An antibody Fv against an H-type small acid-soluble spore protein

The binder covers a surface made mostly of strands on the H-type small acid-soluble spore protein from Bacillaceae. Acidic side chains share this surface with arginines, asparagines and several hydrophobic residues. Every structure and outcome described here comes from computation, not from measurement.

Target sequence: MSQYKKVSTCCGSTIKEDKTCDCPCQLIIALFNLLYRVDAGVTRVLYNGRPVGLHGAVDYEDGGTATVKFTENGIEQTIIVDSANDNVLYSFENVTKIEVTCVGDTCVGSVGVNGMTEPCR

Starting Fv: VH: EVQLVQSGAEVKKPGASVKVSCKASGYTFTNYLIHWVRQAPGQGLEWIGYIYILEDFATYRRKFQGRVTMTADTSTSTVYMELSSLRSEDTAVYYCARDDGDRYSYRGLYYWGQGTLVTVSS VL: DVQVTQSPSSLSASVGDRVTITCRSSQSIDPYNRWRSLSWYLHKPGKAPQLLIYEASNRASGVPDRFSGSGSGTDFTLTISSLQPEDFATYYCQQRRARRLTFGQGTKVEIK

Computed backbone of the complex, before any changes:
């Protein structure tokens, strides 16, 4: 499990032949929300910055259909929420951007974060 | 300590507006939601809506959409709820209550204002 | 929006009685998914509502052990194991979905 004396956890690298953990991934922030209110036809950027691991859920509160895009390793990962599918779990690494686009009526909701990790070195 | 102190009782005529204040202290004002809840005589608790102060937006129960406006003044740590086109049915005690705003840390509405009686009489 | 229905609307009880109040939500509430949560409140005339139970079964700070909550899915229960004189009040369940709230119609607990 941990190769370090401090209460650090190794950031998840799945398949490596490395016998020791050389990537001390730190939990940066445990819980928070990025709340959004986005008018129909509009795209809003909720995050644009350095790569971070994000693990949590996207949720729908009210309005039309919200399309939430995470740019993970330069590739867009899409989550759609609406009244019928109002809570969608996600787990992405190396996220540099989060965007919300709304269709229909003004979208209200959040991108909830259960955990936030730094990229592995 | 967290405190929410509301403005005093109001008497209004039908068709008028009322603006109730809720002054917060003892915490970082912009980090939280403020809900408004009312209770008419002989009735249960009724949620009106909330304001998310940090992003300066509010959301209302559909029944009140178009008649209610919630605003905040960060310089005085005060939230306002204005209800227009008053009817006799709007006679109630109006409460503000603090919500952590985080879907993962919701622990109910623990902190409430003392309530403001609004009476609408013809 | 979600509908929340309490039962009974009122009841009469004596000090020391066990009291059970039920709450039914029109949408399923998973106790491990805080996106939808169920809370219980006590309300007395002239006072602000008092939080008793959050997330279906957790007692709020300062709430005596005689209050307990249980349930999952659509059916939830508040139990007062031994009613005390200060417990005569109206009780409300409340569902939260996202940041939107819905209260039940209330259950008045009266002294017999």
């Amino acid at each position: 499990m941990s190769q370090y004396k401090k209460v650090s956890t190794c950031c998840g690298s799945t398949i490596k032949e490395d016998k020791t953990c050389d990537c001390p991934c730190q939990l940066i922030i445990a819980l928070f929300n990025l709340l959004y209110r986005v008018d129909a036809g509009v795209t809003r950027v909720l995050y644009n910055g350095r790569p971070v691991g994000l693990h949590g859920a996207v949720d729908y509160e009210d309005g039309g259909t919200a399309t939430v895009k995470f740019t993970e390793n330069g590739i867009e990962q899409t989550i759609i929420v609406d009244s019928a599918n109002d809570n969608v779990l996600y787990s992405f690494e190396n996220v540099t951007k989060i965007e919300v686009t709304c269709v229909g009526d003004t979208c209200v909701g959040s991108v909830g974060v259960n955990g936030m990790t730094e990229p592995c070195r | 300590e967290v405190q929410l102190v509301q403005s005093g009782a109001e008497v209004k005529k039908p068709g008028a507006s009322v603006k109730v204040s809720c002054k917060a202290s003892g915490y970082t004002f912009t980090n939280y939601l403020i809900h408004w809840v009312r209770q008419a005589p002989g009735q249960g608790l009724e949620w009106i809506g909330y304001i998310y102060i940090l992003e300066d937006f509010a959301t209302y129960r559909r029944k009140f959409q178009g008649r209610v406006t919630m605003t905040a003044d960060t310089s005085t740590s005060t939230v306002y709820m204005e209800l227009s086109s008053l009817r006799s049915e709007d006679t109630a005690v109006y409460y503000c209550a603090r919500d952590d705003g985080d879907r993962y840390s919701y622990r109910g509405l623990y902190y409430w204002g003392q309530g403001t009686l609004v009476t609408v009489s013809s | 929006d979600v509908q929340v229905t309490q039962s009974p609307s009122s009841l009469s009880a004596s000090v020391g009685d066990r009291v059970t109040i039920t709450c039914r939500s029109s949408q399923s509430i998973d106790p491990y998914n805080r996106w939808r949560s169920l809370s219980w409140y006590l309300h007395k005339p002239g006072k602000a509502p008092q939080l008793l139970i959050y997330e279906a079964s957790n007692r709020a700070s300062g709430v005596p052990d005689r209050f307990s909550g249980s349930g999952s899915g659509t059916d939830f229960t508040l139990t007062i194991s031994s009613l005390q004189p200060e417990d005569f009040a109206t009780y409300y369940c409340q569902q939260r979905r996202a940041r939107r709230l819905t209260f039940g119609q209330g259950t008045k607990v009266e002294i017999k």

Numbering runs sequentially along each chain, and binder residues are marked VH or VL. Each variant is compared with the template, the best design up to that point.

What happens with VH D102V, in CDR-H3? The modelled interface improves. VH Asp102 only grazes target Leu31 and Asn33, whereas the valine's backbone hydrogen-bonds to the backbone of Asn33. Next along the loop, VH Arg103 and Tyr104 gain backbone hydrogen bonds to target Asn33 and Leu31. Valine suits extended conformations, so it may help the loop lie along the target. This variant becomes the template.

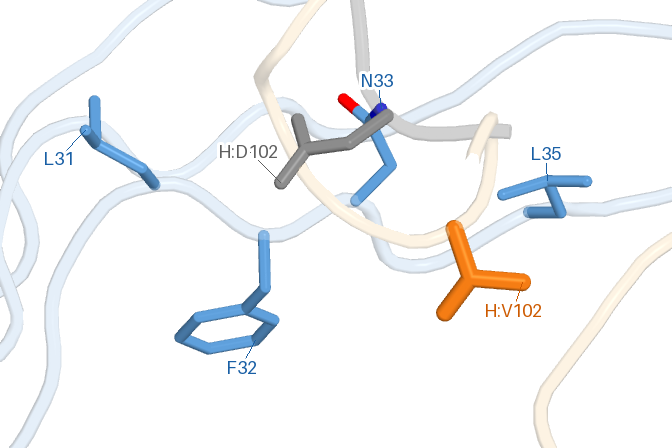
VH D102V near target Leu31, Asn33 and Leu35, with the old side chain gray, the new one orange and target residues blue. Dashes in these pictures mark polar contacts in a single prediction; the text goes by what most predictions agree on, which may be fewer bonds.

How does VH T59R fare in CDR-H2? The calculation disfavors it, and the template stays. The threonine hardly reaches target Glu61 and Val108. The arginine rests against Val108 and forms a salt bridge with target Asp62, but it also approaches the positive target Arg37. Meanwhile VH Arg62 loses its own bridge to Asp62, and VH Phe57 loses its packing with target Leu35 and Tyr36. The new bridge seems merely to replace an old one, at a cost nearby.

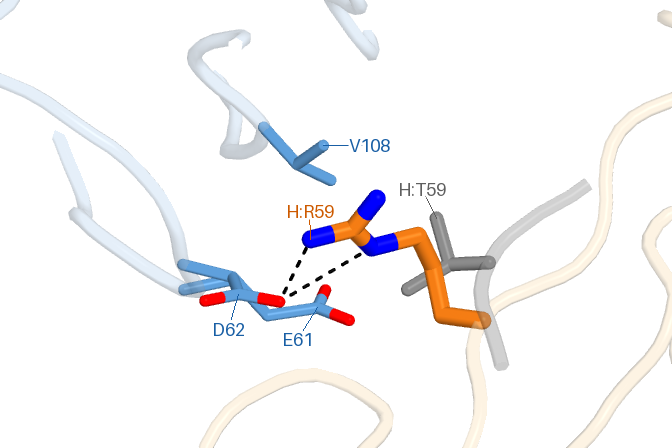
VH T59R with target Glu61, Asp62 and Val108.

What if VH F57W in CDR-H2 is paired with VL R99Y in CDR-L3? The pair is favored, and both swaps enter the template. The tryptophan keeps the phenylalanine's contacts with target Leu35, Tyr36 and Arg37, and its larger ring reaches Val108. VL Tyr99 gives up the arginine's salt bridges to target Asp59 and Glu61 and its hydrogen bond to Ser110. It stays against Leu35, hydrogen-bonds to target Asn33 and makes a backbone hydrogen bond with Glu61. VH Arg103 now bridges to target Asp59, though CDR-H3 loses its recent backbone bonds. Broader aromatic packing may outweigh the losses, but neither swap can be credited alone.

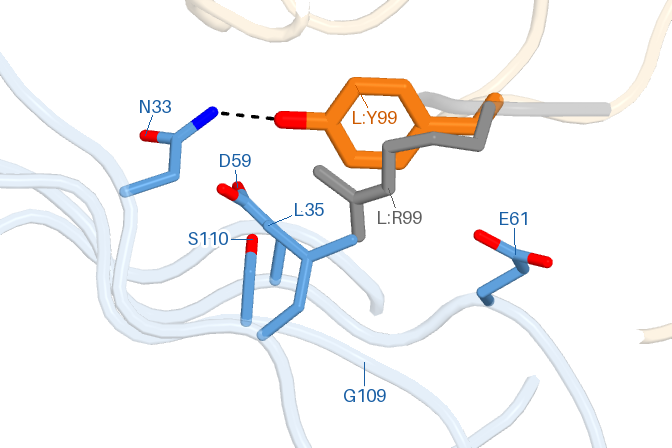
VL R99Y among target Asn33, Leu35, Asp59 and Glu61.

Where does VL W35Y, in CDR-L1, take the design? The modelled interface improves greatly, and the swap is carried forward. Both rings lie against target Asp59, but the tyrosine hydrogen-bonds to target Asn33, where the tryptophan bonds to the backbone of Tyr60. VL Arg34 also gains a bond to target Asn33, while VH Val102 recovers its backbone pairing there and meets target Leu35. VH Arg103 loses its bridge to Asp59. The smaller ring and its hydroxyl plausibly let both chains gather around the target's asparagine.

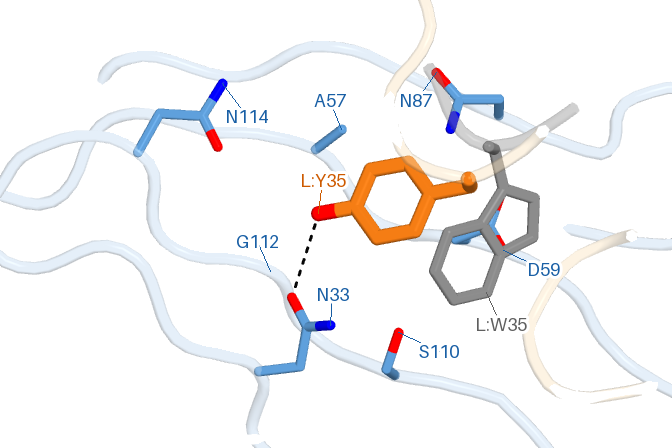
VL W35Y beside target Asn33, Asp59 and Asn87.

And if VL Y35G removes that side chain altogether? The modelled interface deteriorates, so tyrosine stays. Glycine only brushes target Asp59 and Asn87, with no ring to pack and no hydroxyl to offer target Asn33. VL Arg34 also loses its bonds to target Asn33 and Asn114, and VH Val102 comes off target Leu35, suggesting that the tyrosine supports its neighbours.

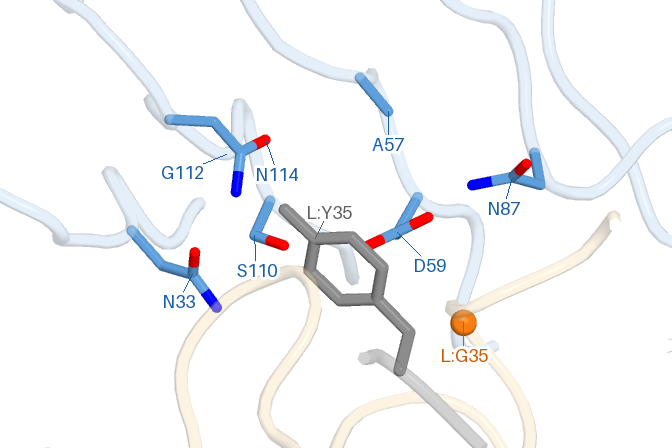
VL Y35G with target Asn33, Asp59, Asn87 and Asn114.

What comes of VH E55L, in CDR-H2, together with VL Y35W? This variant is strongly disfavored and is set aside. In the template, VH Glu55 forms a salt bridge with target Arg44, which leucine cannot do, and the VL swap undoes a large gain. The variant cannot be placed reliably on the target, so these explanations rest on the old contacts alone.

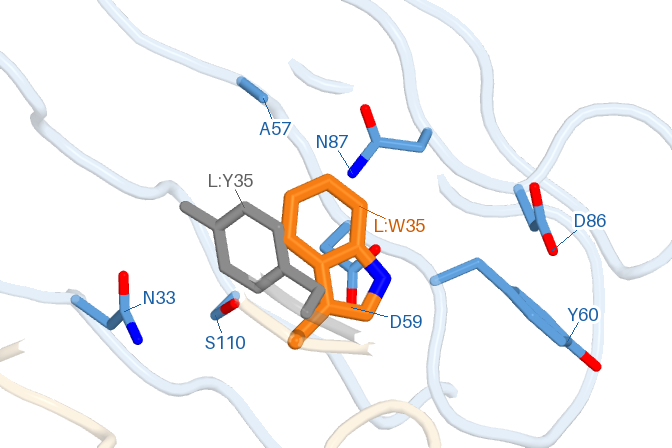
VL Y35W, laid onto the template's pose, near target Asn33, Asp59 and Tyr60.

Suppose VL Y35W comes with VH E55G instead: what then? The modelled interface deteriorates sharply, leaving the template as it is. The glycine has no lasting contact to replace the bridge to target Arg44, and the tryptophan lies against target Asp59 without bonding to Asn33. Restoring tryptophan could explain a large loss by itself, so the cost of removing VH Glu55 remains uncertain.

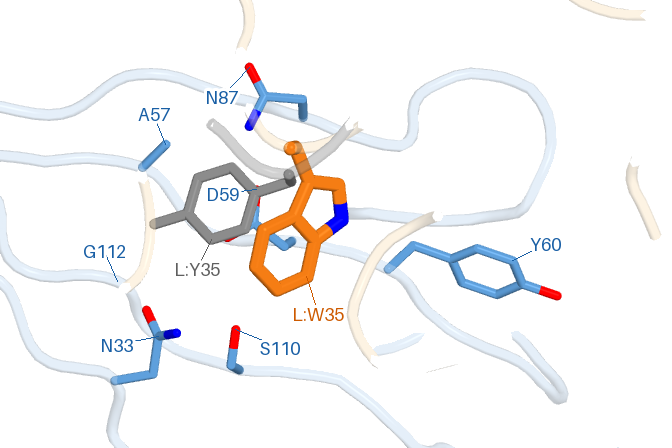
VL Y35W with target Asn33, Asp59 and Tyr60.

How does the calculation treat VH Y50K, in CDR-H2? It strongly disfavors the swap, which is dropped. The tyrosine both packs against target Glu61 and hydrogen-bonds to it. Lysine makes a salt bridge there, and VH Tyr52 and Thr59 add hydrogen bonds to the same glutamate. However, VH Glu55 loses target Arg44, VH Trp57 loses target Tyr36, and VH Val102 trades its backbone pairing with target Asn33 for a different hydrogen bond. The ring apparently helps seat the wider interface in a way that a complementary charge does not.

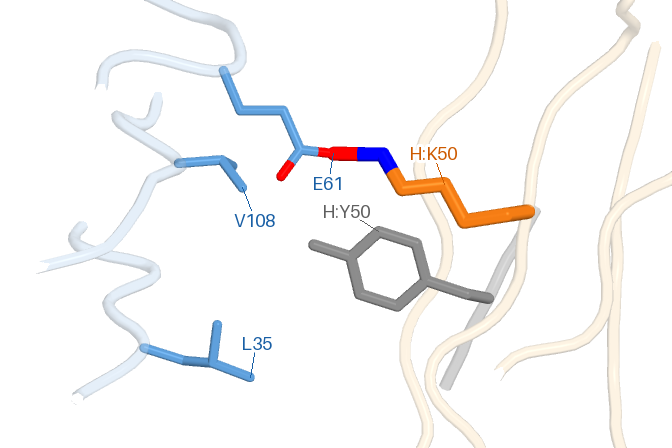
VH Y50K near target Leu35, Glu61 and Val108.

What does VL N33Q do in CDR-L1? The modelled interface is essentially unchanged, and the template is kept. The binder's asparagine only skims target Asn87, and the longer glutamine finds no stable partner, so little appears to be lost or gained.

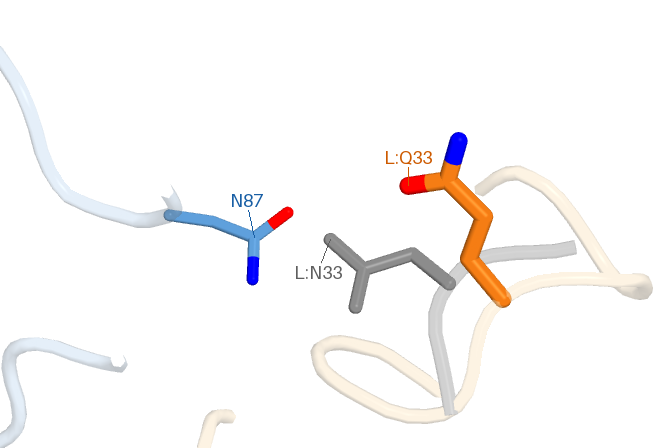
VL N33Q beside target Asn87.

What follows from combining VL Y35A with VL R97D, in CDR-L3? The modelled interface deteriorates markedly, and neither swap is kept. Alanine still touches target Asp59, but the bonds from VL Tyr35 and Arg34 to target Asn33 disappear. VL Arg97 hydrogen-bonds to the backbone of target Glu61, whereas aspartate puts a negative charge near target Asp86. Lost bonds and repulsion probably both contribute, in unknown shares.

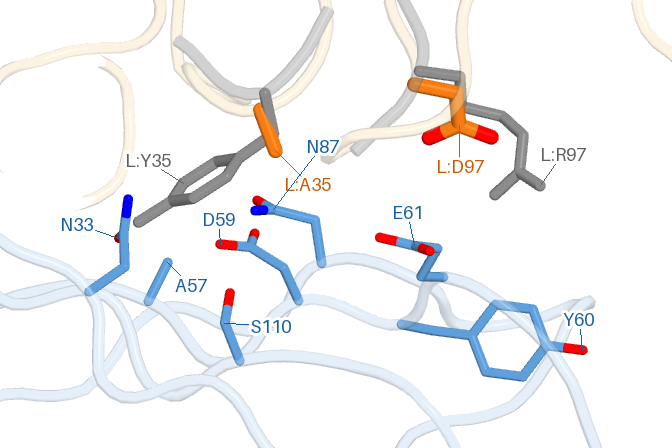
VL Y35A and R97D with target Asn33, Asp59 and Glu61.

How about VH W57R and T59R together in CDR-H2? They are heavily disfavored, and the template stands. No dependable arrangement of the complex emerges, so the new contacts are unknown. The pair removes the ring covering target Leu35, Tyr36, Arg37 and Val108, and repeats a swap already disfavored alone. Added positive charge near Arg37 is a plausible further burden.

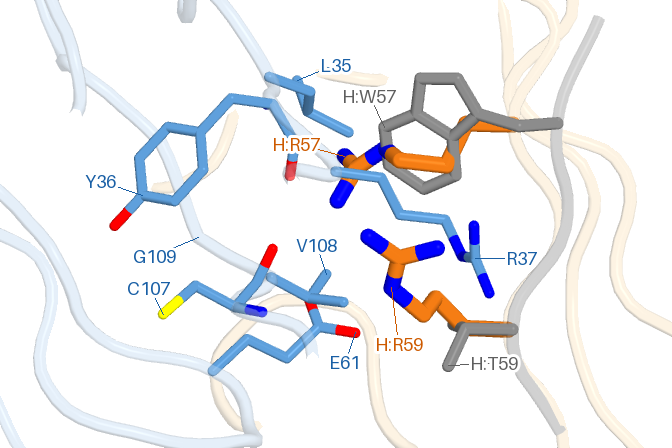
VH W57R and T59R, laid onto the template's pose, near target Leu35, Tyr36, Arg37 and Val108.

What is the effect of VL Q27Y, in CDR-L1? The calculation has no clear preference, so the template keeps glutamine. That residue has no consistent contact with the target, while tyrosine hydrogen-bonds to target Asp86, and VL Tyr35 gains packing against target Gly112. The contacts do not explain why these additions bring no benefit.

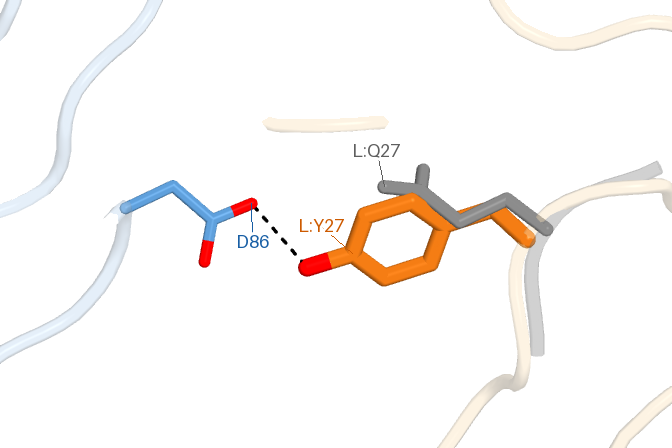
VL Q27Y beside target Asp86.

How does VL N33I compare with the template? It is disfavored and is not adopted. Isoleucine, like asparagine, makes only glancing contact with target Asn87, so the contacts offer no explanation. Since glutamine is tolerated here, a branched, nonpolar side chain may suit the loop less well.

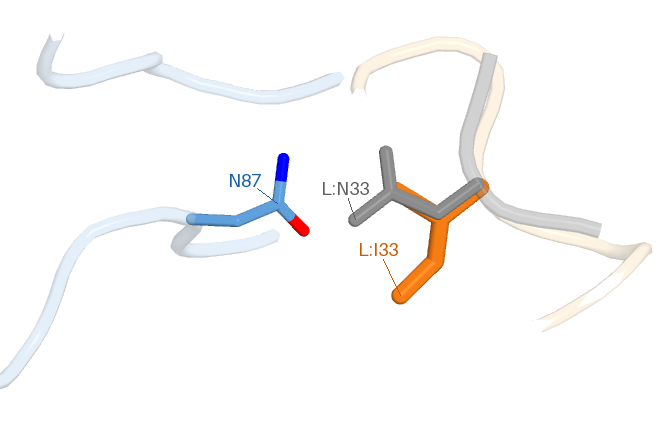
VL N33I beside target Asn87.

What results when VH E55F accompanies VH V102I? The calculation disfavors the pair by a wide margin, and the template is unchanged. Phenylalanine cannot keep the salt bridge to target Arg44, and isoleucine adds bulk where valine fits against target Asn33 and Leu35. Either could be responsible, and the variant's position on the target is too uncertain to show new contacts.

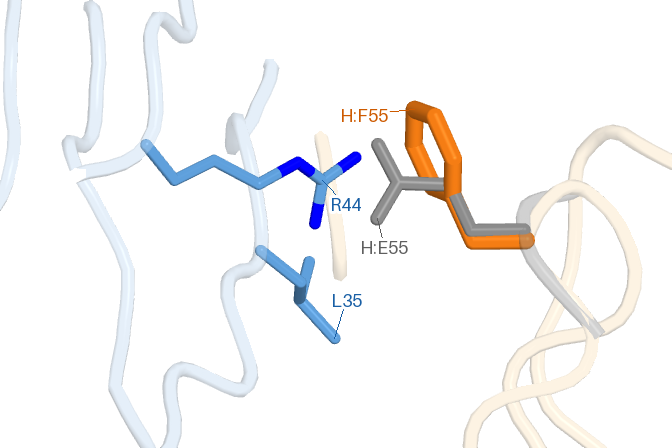
VH E55F, laid onto the template's pose, near target Leu35 and Arg44.

The best design overall carries VH F57W and D102V with VL W35Y and R99Y. It is strongly favored over the start, and its interface is predicted with confidence.

Its sequence: VH: EVQLVQSGAEVKKPGASVKVSCKASGYTFTNYLIHWVRQAPGQGLEWIGYIYILEDWATYRRKFQGRVTMTADTSTSTVYMELSSLRSEDTAVYYCARDDGVRYSYRGLYYWGQGTLVTVSS VL: DVQVTQSPSSLSASVGDRVTITCRSSQSIDPYNRYRSLSWYLHKPGKAPQLLIYEASNRASGVPDRFSGSGSGTDFTLTISSLQPEDFATYYCQQRRAYRLTFGQGTKVEIK

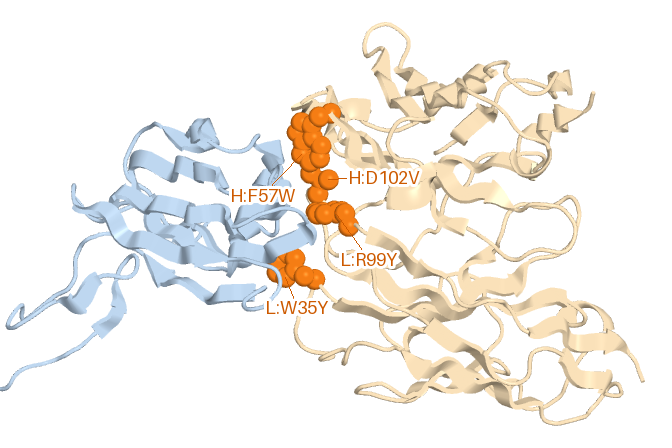
The whole final complex, with the target pale blue, the binder pale orange and side chains that differ from the start as orange spheres.

So what does this target want from a binder? The predictions favor hydrogen bonds converging on target Asn33, from VL Arg34, Tyr35 and Tyr99 and the backbone of VH Gly101 and Val102. Tyrosine at VL 35 has the clearest support, and valine is preferred to aspartate at VH 102. They also favor aromatic packing: VH Tyr50 against target Glu61, and VH Trp57 with VL Tyr99, supported as a pair, around target Leu35. Salt bridges complete the modelled interface, joining VH Glu55 to target Arg44, VL Arg36 to target Asp59 and Asp86, and VH Arg62 and VL Arg100 to target Asp62, though none is tested alone.

The predictions argue against tryptophan or glycine at VL 35, lysine at VH 50 and isoleucine at VL 33. They also suggest avoiding positive charge near target Arg37 and, less certainly, negative charge near target Asp86. On this surface, they favor preserving the network of packing and hydrogen bonds over adding a salt bridge that disturbs it.